# Side-chain requirements of a minibinder against ribosomal protein eL30

The target is eL30, a protein of the large ribosomal subunit, from the Euryarchaeota. The site is formed mainly by loops, together with adjoining helix and strand residues.

Target sequence: MDVNREIKRTVDTGKVILGTNKSINSLKTGNAKMIIYTQNCPKSIKEDILYYSKISSIPILEFGGTSLELGTVCGKPFLVSVMAVMSPGESNILSGGKVYGN

Starting binder, 71 residues: GEEEKEALKKALREIAYGAIKFMRENFSIEERFVLMRILLDIMSGIYEAYNLELDDLIKMMESVGDELPEQ

Here is the predicted structure of the unmutated complex.
């Protein structure tokens, strides 16, 4: 899977939330279908994502780049450390996620 | 010490806020991609040079972006 292409396709044809606070809120409420976070996402935020993902059984995916790179893939000139997939649209992004036990 | 590091982080936040606000008000989206990369590189270098945590930089820059409206 080309993760960058599938993220762009999700943004173009599906529904996403961009940004740490809004994305974690969608995770807490169980509304998100998947959470994507960056390699440089702050440690405390990664810990929260893992905790709530296990509780909600919502899959997560580590993006193989930085917050600036994820913003660029989403077409936004700002840092995106965390995003939520609310609908994959035409993308295959959901097949890349895992619910981590640890 | 820690008091000096916190003062420096506060100053750098104000600089980042002004820079990002200026970028949003004065440049095209394509130009802003380039300028944001440059700003992040500069801030990262300063954080590293003064032994500041890069996690704090990422949190700060994302927070500044959230405070500024996308006009």
């Amino acid at each position: 899977m080309d993760v960058n292409r599938e993220i762009k396709r999700t943004v173009d044809t599906g529904k996403v939330i961009l940004g740490t606070n809004k994305s974690i809120n969608s995770l807490k409420t169980g509304n998100a279908k998947m959470i994507i976070y960056t390699q440089n996402c702050p440690k405390s935020i990664k810990e929260d994502i893992l905790y709530y993902s296990k509780i909600s059984s919502i899959p997560i995916l580590e993006f193989g780049g930085t917050s600036l790179e994820l913003g660029t893939v989403c077409g936004k000139p700002f840092l995106v450390s965390v995003m939520a997939v609310m609908s994959p649209g035409e993308s295959n992004i959901l097949s890349g996620g895992k619910v981590y036990g640890n | 010490g820690e008091e000096e590091k916190e003062a420096l982080k506060k100053a750098l936040r104000e600089i980042a806020y002004g820079a990002i606000k200026f970028m949003r008000e004065n440049f095209s989206i394509e130009e802003r991609f380039v300028l944001m990369r440059i700003l992040l590189d500069i801030m990262s270098g300063i954080y590293e040079a003064y032994n500041l945590e890069l996690d704090d930089l990422i949190k700060m820059m994302e927070s500044v972006g959230d405070e500024l409206p996308e006009q």

The binder's second helix lies against target Leu68, Thr72 and the loop from Gly75 to Pro77. Its third helix meets target Pro42 and hydrogen-bonds to Thr20, Lys43, Ser44 and Ser81, while its tail reaches target Phe78.

All structures and binding changes described here are computational predictions, not experimental observations. Every substitution is in the binder, and each variant is made from and compared with the reference, the best design up to that point.

## Contacts with target Pro42 and Pro77

K59Q replaces a third-helix lysine that packs against target Pro42 and hydrogen-bonds to target Ser44. Computed binding goes down. The glutamine keeps the proline contact but not the hydrogen bond, so it probably gives up a polar interaction without adding any nonpolar surface in return.

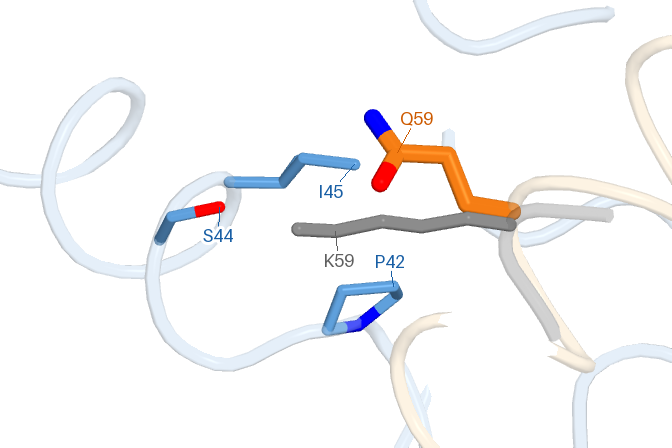
K59Q beside target Pro42, Ser44 and Ile45, with the old side chain in gray, the new one in orange and target residues in blue. In every panel, a dashed line is a polar contact in that particular model; a bond that most other predictions lack is treated as absent in the text.

In the second helix, I29W alters an isoleucine resting on target Pro77. The substitution is computed to be strongly unfavorable, and the variant cannot be placed reliably on the target. The indole may be too large for the space beside this loop.

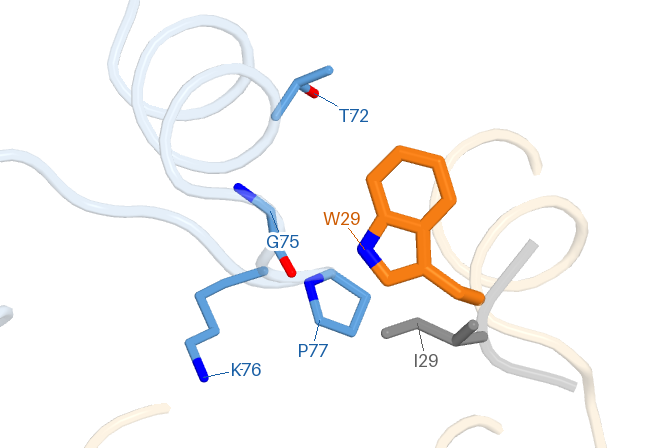
I29W with target Thr72, Gly75, Lys76 and Pro77.

Binder Arg32, a turn further along, also lies against target Pro77. With R32Y the design is a much poorer predicted binder and has no well-defined pose. A rigid ring plausibly fails to fit where the flexible arginine chain can bend around the proline.

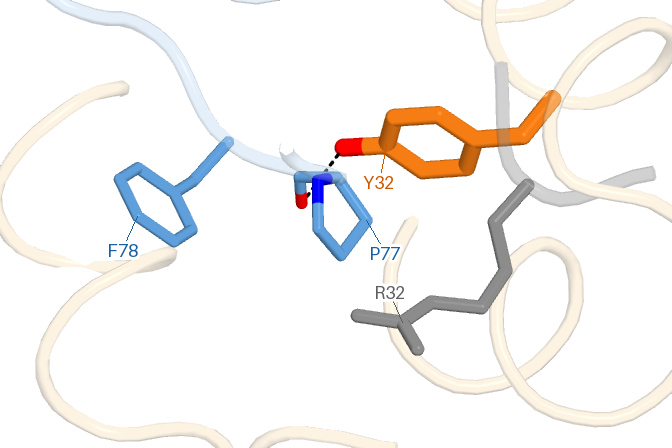
R32Y with target Pro77 and Phe78.

## The C-terminal region and target Phe78

P69G removes a tail proline that has no persistent contact with the target. The calculation favors it, and this variant becomes the reference. Gly69 makes no persistent contact either, so the gain has no direct explanation at the interface, although a freer backbone may let the tail settle more easily.

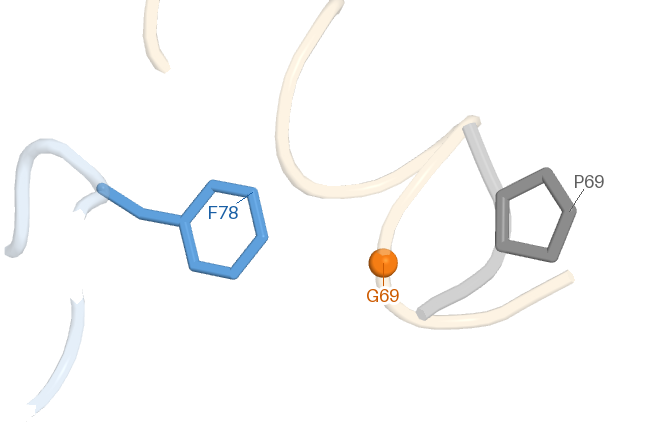
P69G near target Phe78.

R32V+G69Y changes both the arginine on target Pro77 and the contact-free glycine just introduced. Computed binding is essentially unchanged, and the reference stands. Val32 still touches Pro77, Tyr69 reaches target Phe78, and binder Glu62 gains a hydrogen bond to the target Thr20 backbone and a contact with target Val80. Arginine thus appears dispensable at position 32, though the two substitutions could be offsetting each other.

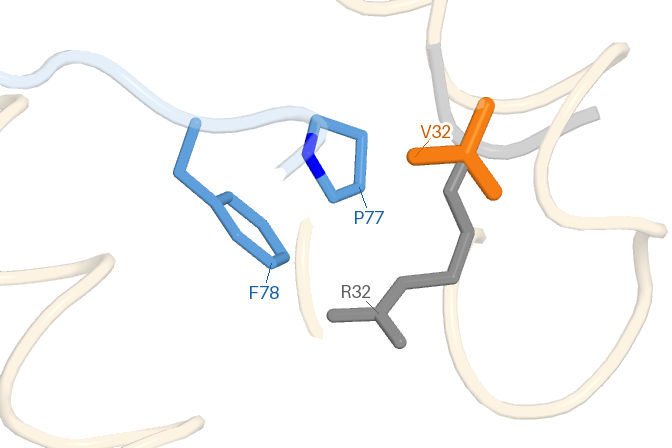
R32V with target Pro77 and Phe78.

E62Q+G65E acts on the third helix. Binder Glu62 hydrogen-bonds to target Thr20 and to both the side chain and backbone of target Ser81, against which it also packs, whereas binder Gly65 has no lasting contact. The pair is strongly disfavored by the calculation. Gln62 retains only one hydrogen bond, to Ser81, while Glu65 packs on target Phe78 and Leu79 and bonds to the Leu79 backbone. The depleted network at position 62 is a likely cause, but this variant cannot separate the two effects.

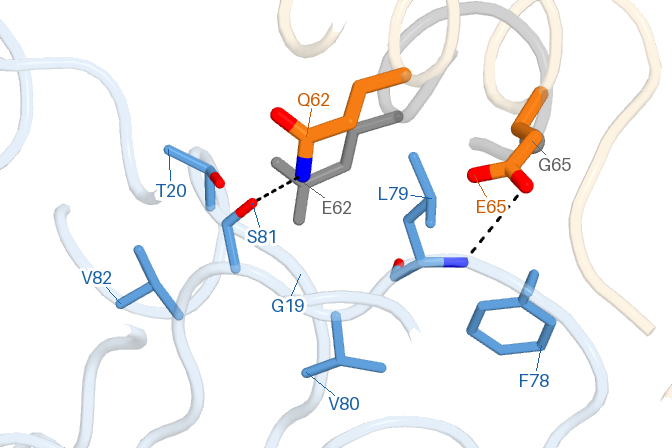
E62Q+G65E with target Thr20, Phe78, Leu79, Val80 and Ser81.

## The second helix from target Leu68 to Pro77

Binder Arg37 packs against target Leu68. R37W sharply lowers computed binding and leaves the binder without a dependable pose. Tryptophan is generally a reasonable partner for leucine, which suggests that shape or the lost charge matters more here than hydrophobicity.

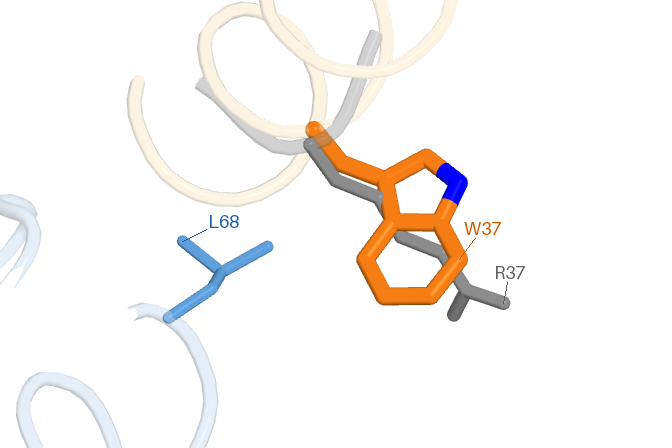
R37W, overlaid on the reference pose, with target Leu68.

F33W+M61F enlarges two residues: binder Phe33, which spans target Thr72, Gly75, Lys76 and Pro77, and binder Met61, which touches target Leu79. The result is a far poorer predicted binder. Trp33 loses Thr72 but hydrogen-bonds to the Lys76 backbone, Phe61 stays on Leu79, and binder Gln71 picks up target Phe78. These contacts hardly account for so large a loss, and either ring could be straining the fit.

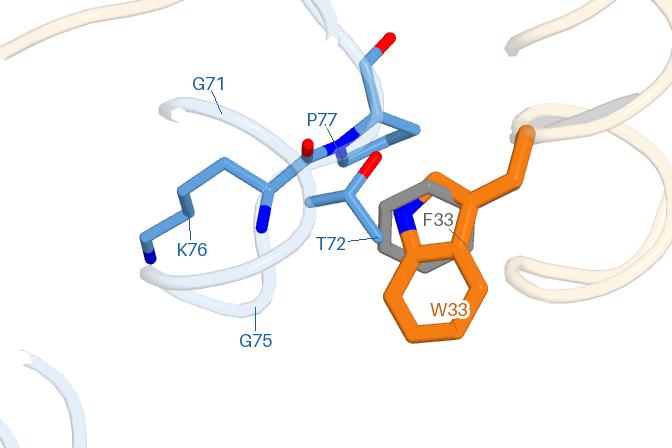
F33W with target Thr72, Gly75, Lys76 and Pro77.

Binder Met36 only grazes target Leu68, Pro77 and Leu79. M36W is computed to be highly unfavorable, and no convincing complex emerges. Light contact does not necessarily mean spare room, and the indole may wedge the two surfaces apart.

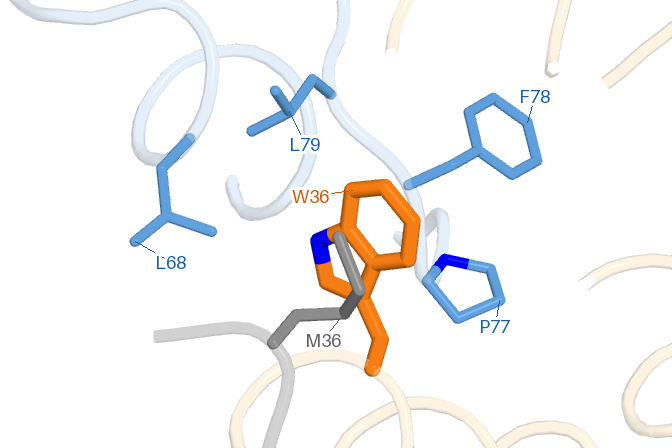
M36W with target Leu68, Pro77, Phe78 and Leu79.

L40Y+D55N combines a change to the leucine on target Leu68 with one to the third-helix aspartate that touches target Pro42 and hydrogen-bonds to the target Lys43 backbone. Computed binding falls steeply. Tyr40 keeps Leu68, adds target Leu79 and bonds to target Asn40, which binder Ile58 now also touches. Asn55 remains on Pro42 but loses the backbone bond, and binder Lys59 loses its bond to target Ser44. Either the added bulk or the weakened polar attachment could be responsible.

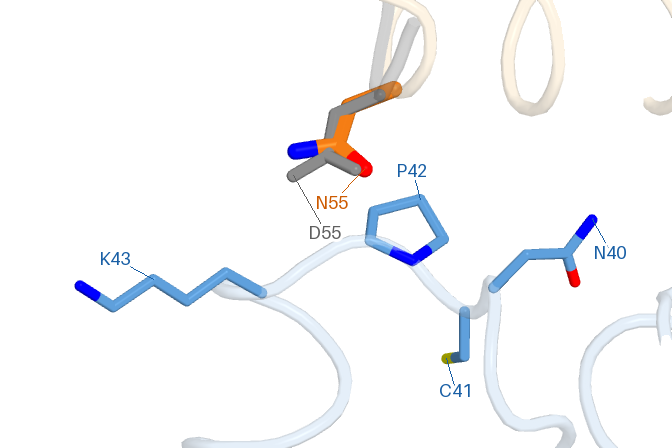
D55N with target Asn40, Cys41, Pro42 and Lys43.

## The third helix, the tail and the interface margins

E62Q alone changes the glutamate that hydrogen-bonds to target Thr20 and Ser81. The calculation strongly disfavors it and finds no reliable pose, so this substitution is damaging even without G65E. A carboxylate accepts hydrogen bonds through both oxygens, and an amide, with one oxygen replaced by a donor, is probably less suited to this cluster of hydroxyl and backbone groups.

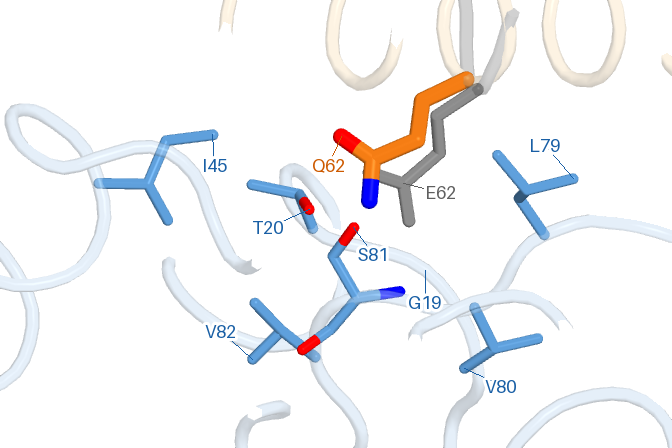
E62Q, overlaid on the reference pose, with target Thr20, Leu79, Val80 and Ser81.

E70D shortens a tail residue that has no steady contact in the current reference. The effect on computed binding is negligible, and the substitution is not kept. Asp70 brushes target Phe78, binder Gln71 packs on that ring, and binder Glu62 gains a bond to the target Thr20 backbone. The tail seems able to rearrange with little consequence.

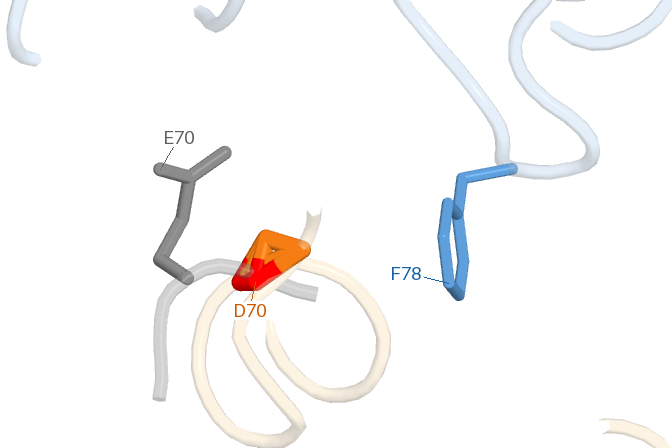
E70D near target Phe78, with the reference binder overlaid on the variant's pose.

In the reference, binder Ile58 packs against target Pro42 and Leu79. I58E makes a much poorer predicted binder, with no trustworthy placement on the target. Burying a carboxylate between nonpolar side chains would cost it its hydration, which is the likely penalty.

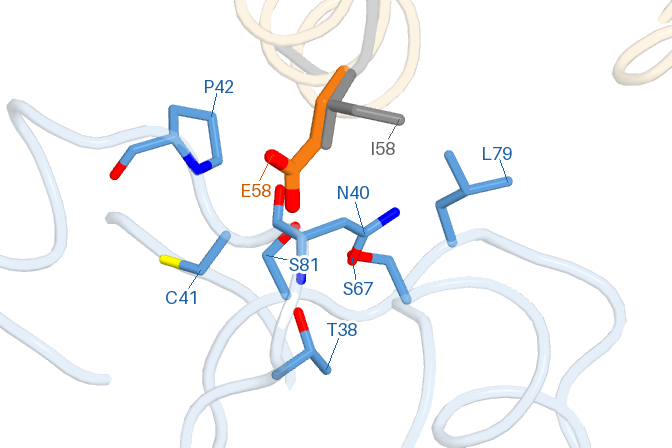
I58E, overlaid on the reference pose, with target Asn40, Pro42, Leu79 and Ser81.

I29Q puts a polar residue in place of the isoleucine on target Pro77. Computed binding drops substantially. Gln29 merely skims target Gly75, and binder Phe33 leaves target Gly75, Lys76 and Pro77 for Leu68, while binder Ile20 and Arg24 meet target Phe78. The binder has shifted on the site. Together with the tryptophan result, this suggests that a compact hydrophobic residue at position 29 holds the second helix in register.

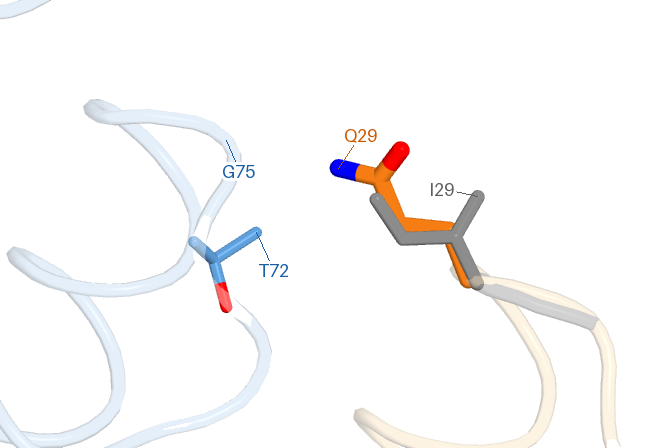
I29Q with target Thr72 and Gly75, the reference binder overlaid on the variant's pose.

## Helix contacts around target Pro42, Pro77 and Ser81

A11E+K59I alters a first-helix alanine with no regular target contact and the lysine that touches target Pro42 and bonds to target Ser44. Computed binding goes up, and both substitutions pass into the reference. Glu11 forms no regular contact, and Ile59 packs on Pro42 without the hydrogen bond. That bond is therefore not essential. Isoleucine may compensate through nonpolar packing where glutamine could not, but a contribution from Glu11 cannot be excluded.

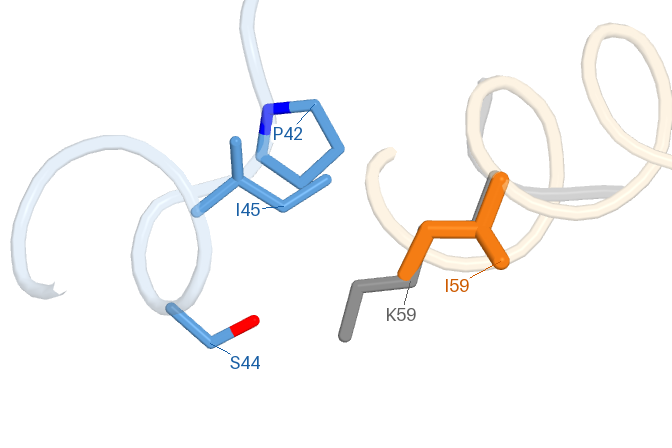
K59I with target Pro42, Ser44 and Ile45.

S28T+F33M changes a loop serine without stable contacts and the phenylalanine spanning target Thr72, Gly75, Lys76 and Pro77. The calculation is about neutral, so the reference is retained. Thr28 stays clear of the target, Met33 keeps all those contacts except Thr72, and binder Ile58 loses target Leu79. A flexible hydrophobic chain can apparently stand in for the ring, at least alongside Thr28.

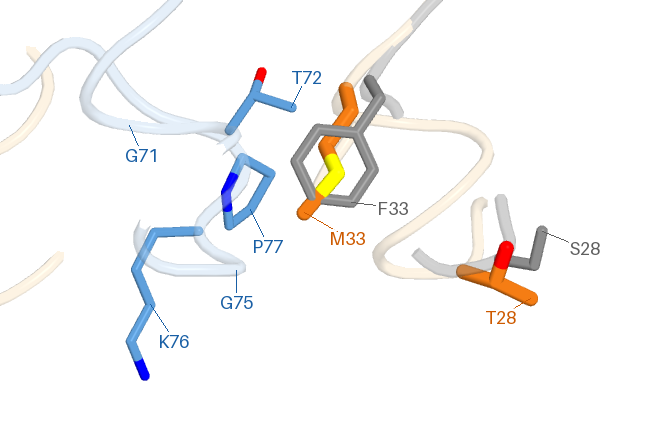
S28T+F33M with target Thr72, Gly75, Lys76 and Pro77.

G65S adds a small side chain at a third-helix position that lacks a steady target contact. It is computed to be favorable and is carried forward. Ser65 and binder Gln71 both pack against target Phe78, although binder Ile58 loses target Leu79. The gain may come from covering more of the aromatic ring, and serine is also generally better tolerated than glycine in a helix.

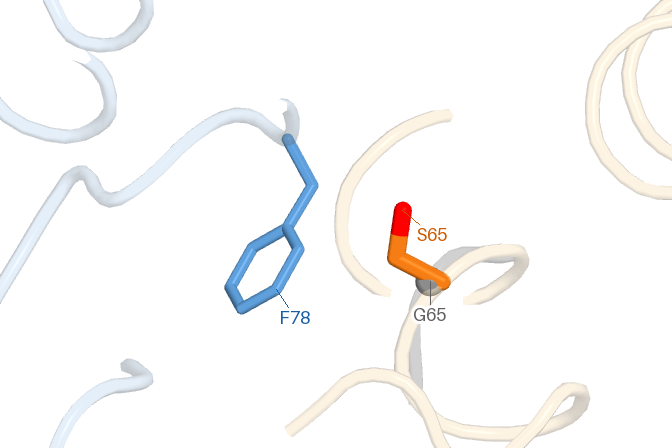
G65S beside target Phe78.

E62Q is now made in this reference, where the glutamate bonds to target Thr20, Ser81 and the Ser81 backbone, and packs on target Leu79 and Ser81. The variant is a poorer predicted binder, though by less than in the earlier background. Gln62 keeps the bonds to Thr20 and Ser81 but loses the backbone bond and the packing, and binder Ser65 leaves target Phe78. The amide again seems an incomplete substitute for the carboxylate.

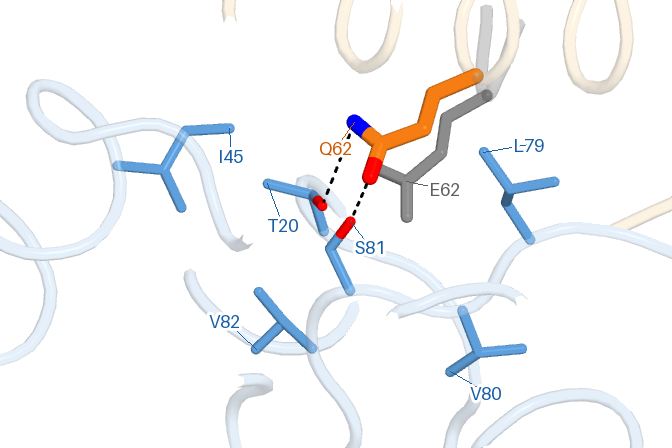
E62Q with target Thr20, Ile45, Leu79, Val80 and Ser81.

## Requirements of the eL30 site

The best design carries A11E+K59I+G65S+P69G. It is a far better predicted binder than the starting sequence, and its interface is modelled with confidence.

Final sequence: GEEEKEALKKELREIAYGAIKFMRENFSIEERFVLMRILLDIMSGIYEAYNLELDDLIIMMESVSDELGEQ

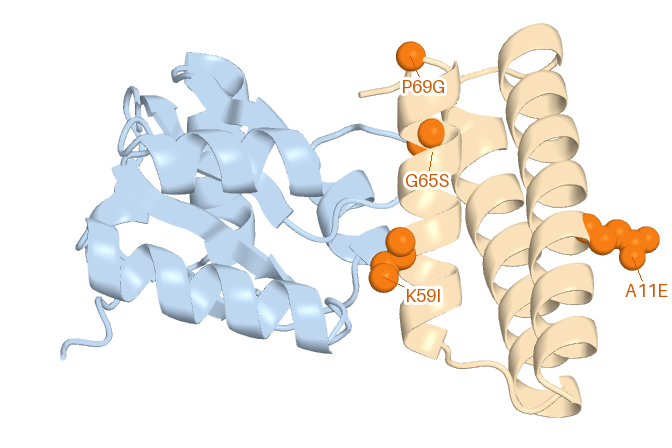
The final complex, with the target in pale blue, the binder in pale orange and the side chains that differ from the start as orange spheres.

The predictions favor a closely fitted, largely nonpolar interface secured by an acidic residue. That residue is binder Glu62, whose carboxylate engages target Thr20 and Ser81 and is preferred to glutamine in every background tried. Target Pro42 is best served by aliphatic side chains, with isoleucine at binder position 58 and, on the evidence of a paired substitution, at 59. Binder Asp55 retains its bond to the target Lys43 backbone, though its contribution is not isolated.

Against the target loop around Pro77, the calculation prefers isoleucine at binder position 29 and accepts phenylalanine or methionine at 33 and arginine or valine at 32, the alternatives being tested only in pairs. Binder Arg37 and Leu40 cover target Leu68, and binder Met61 covers target Leu79. Near target Phe78, serine is favored over glycine at binder position 65 and glycine over proline at 69, while extra tail contacts bring no assured gain.

The changes to avoid, according to the predictions, are bulky aromatic replacements at binder positions 29, 32, 36 and 37, a polar residue at 29, an acidic one at 58, glutamine at 59 and loss of the carboxylate at 62. Larger rings at 33, 40 and 61 also warrant caution, although each is disfavored only as part of a pair.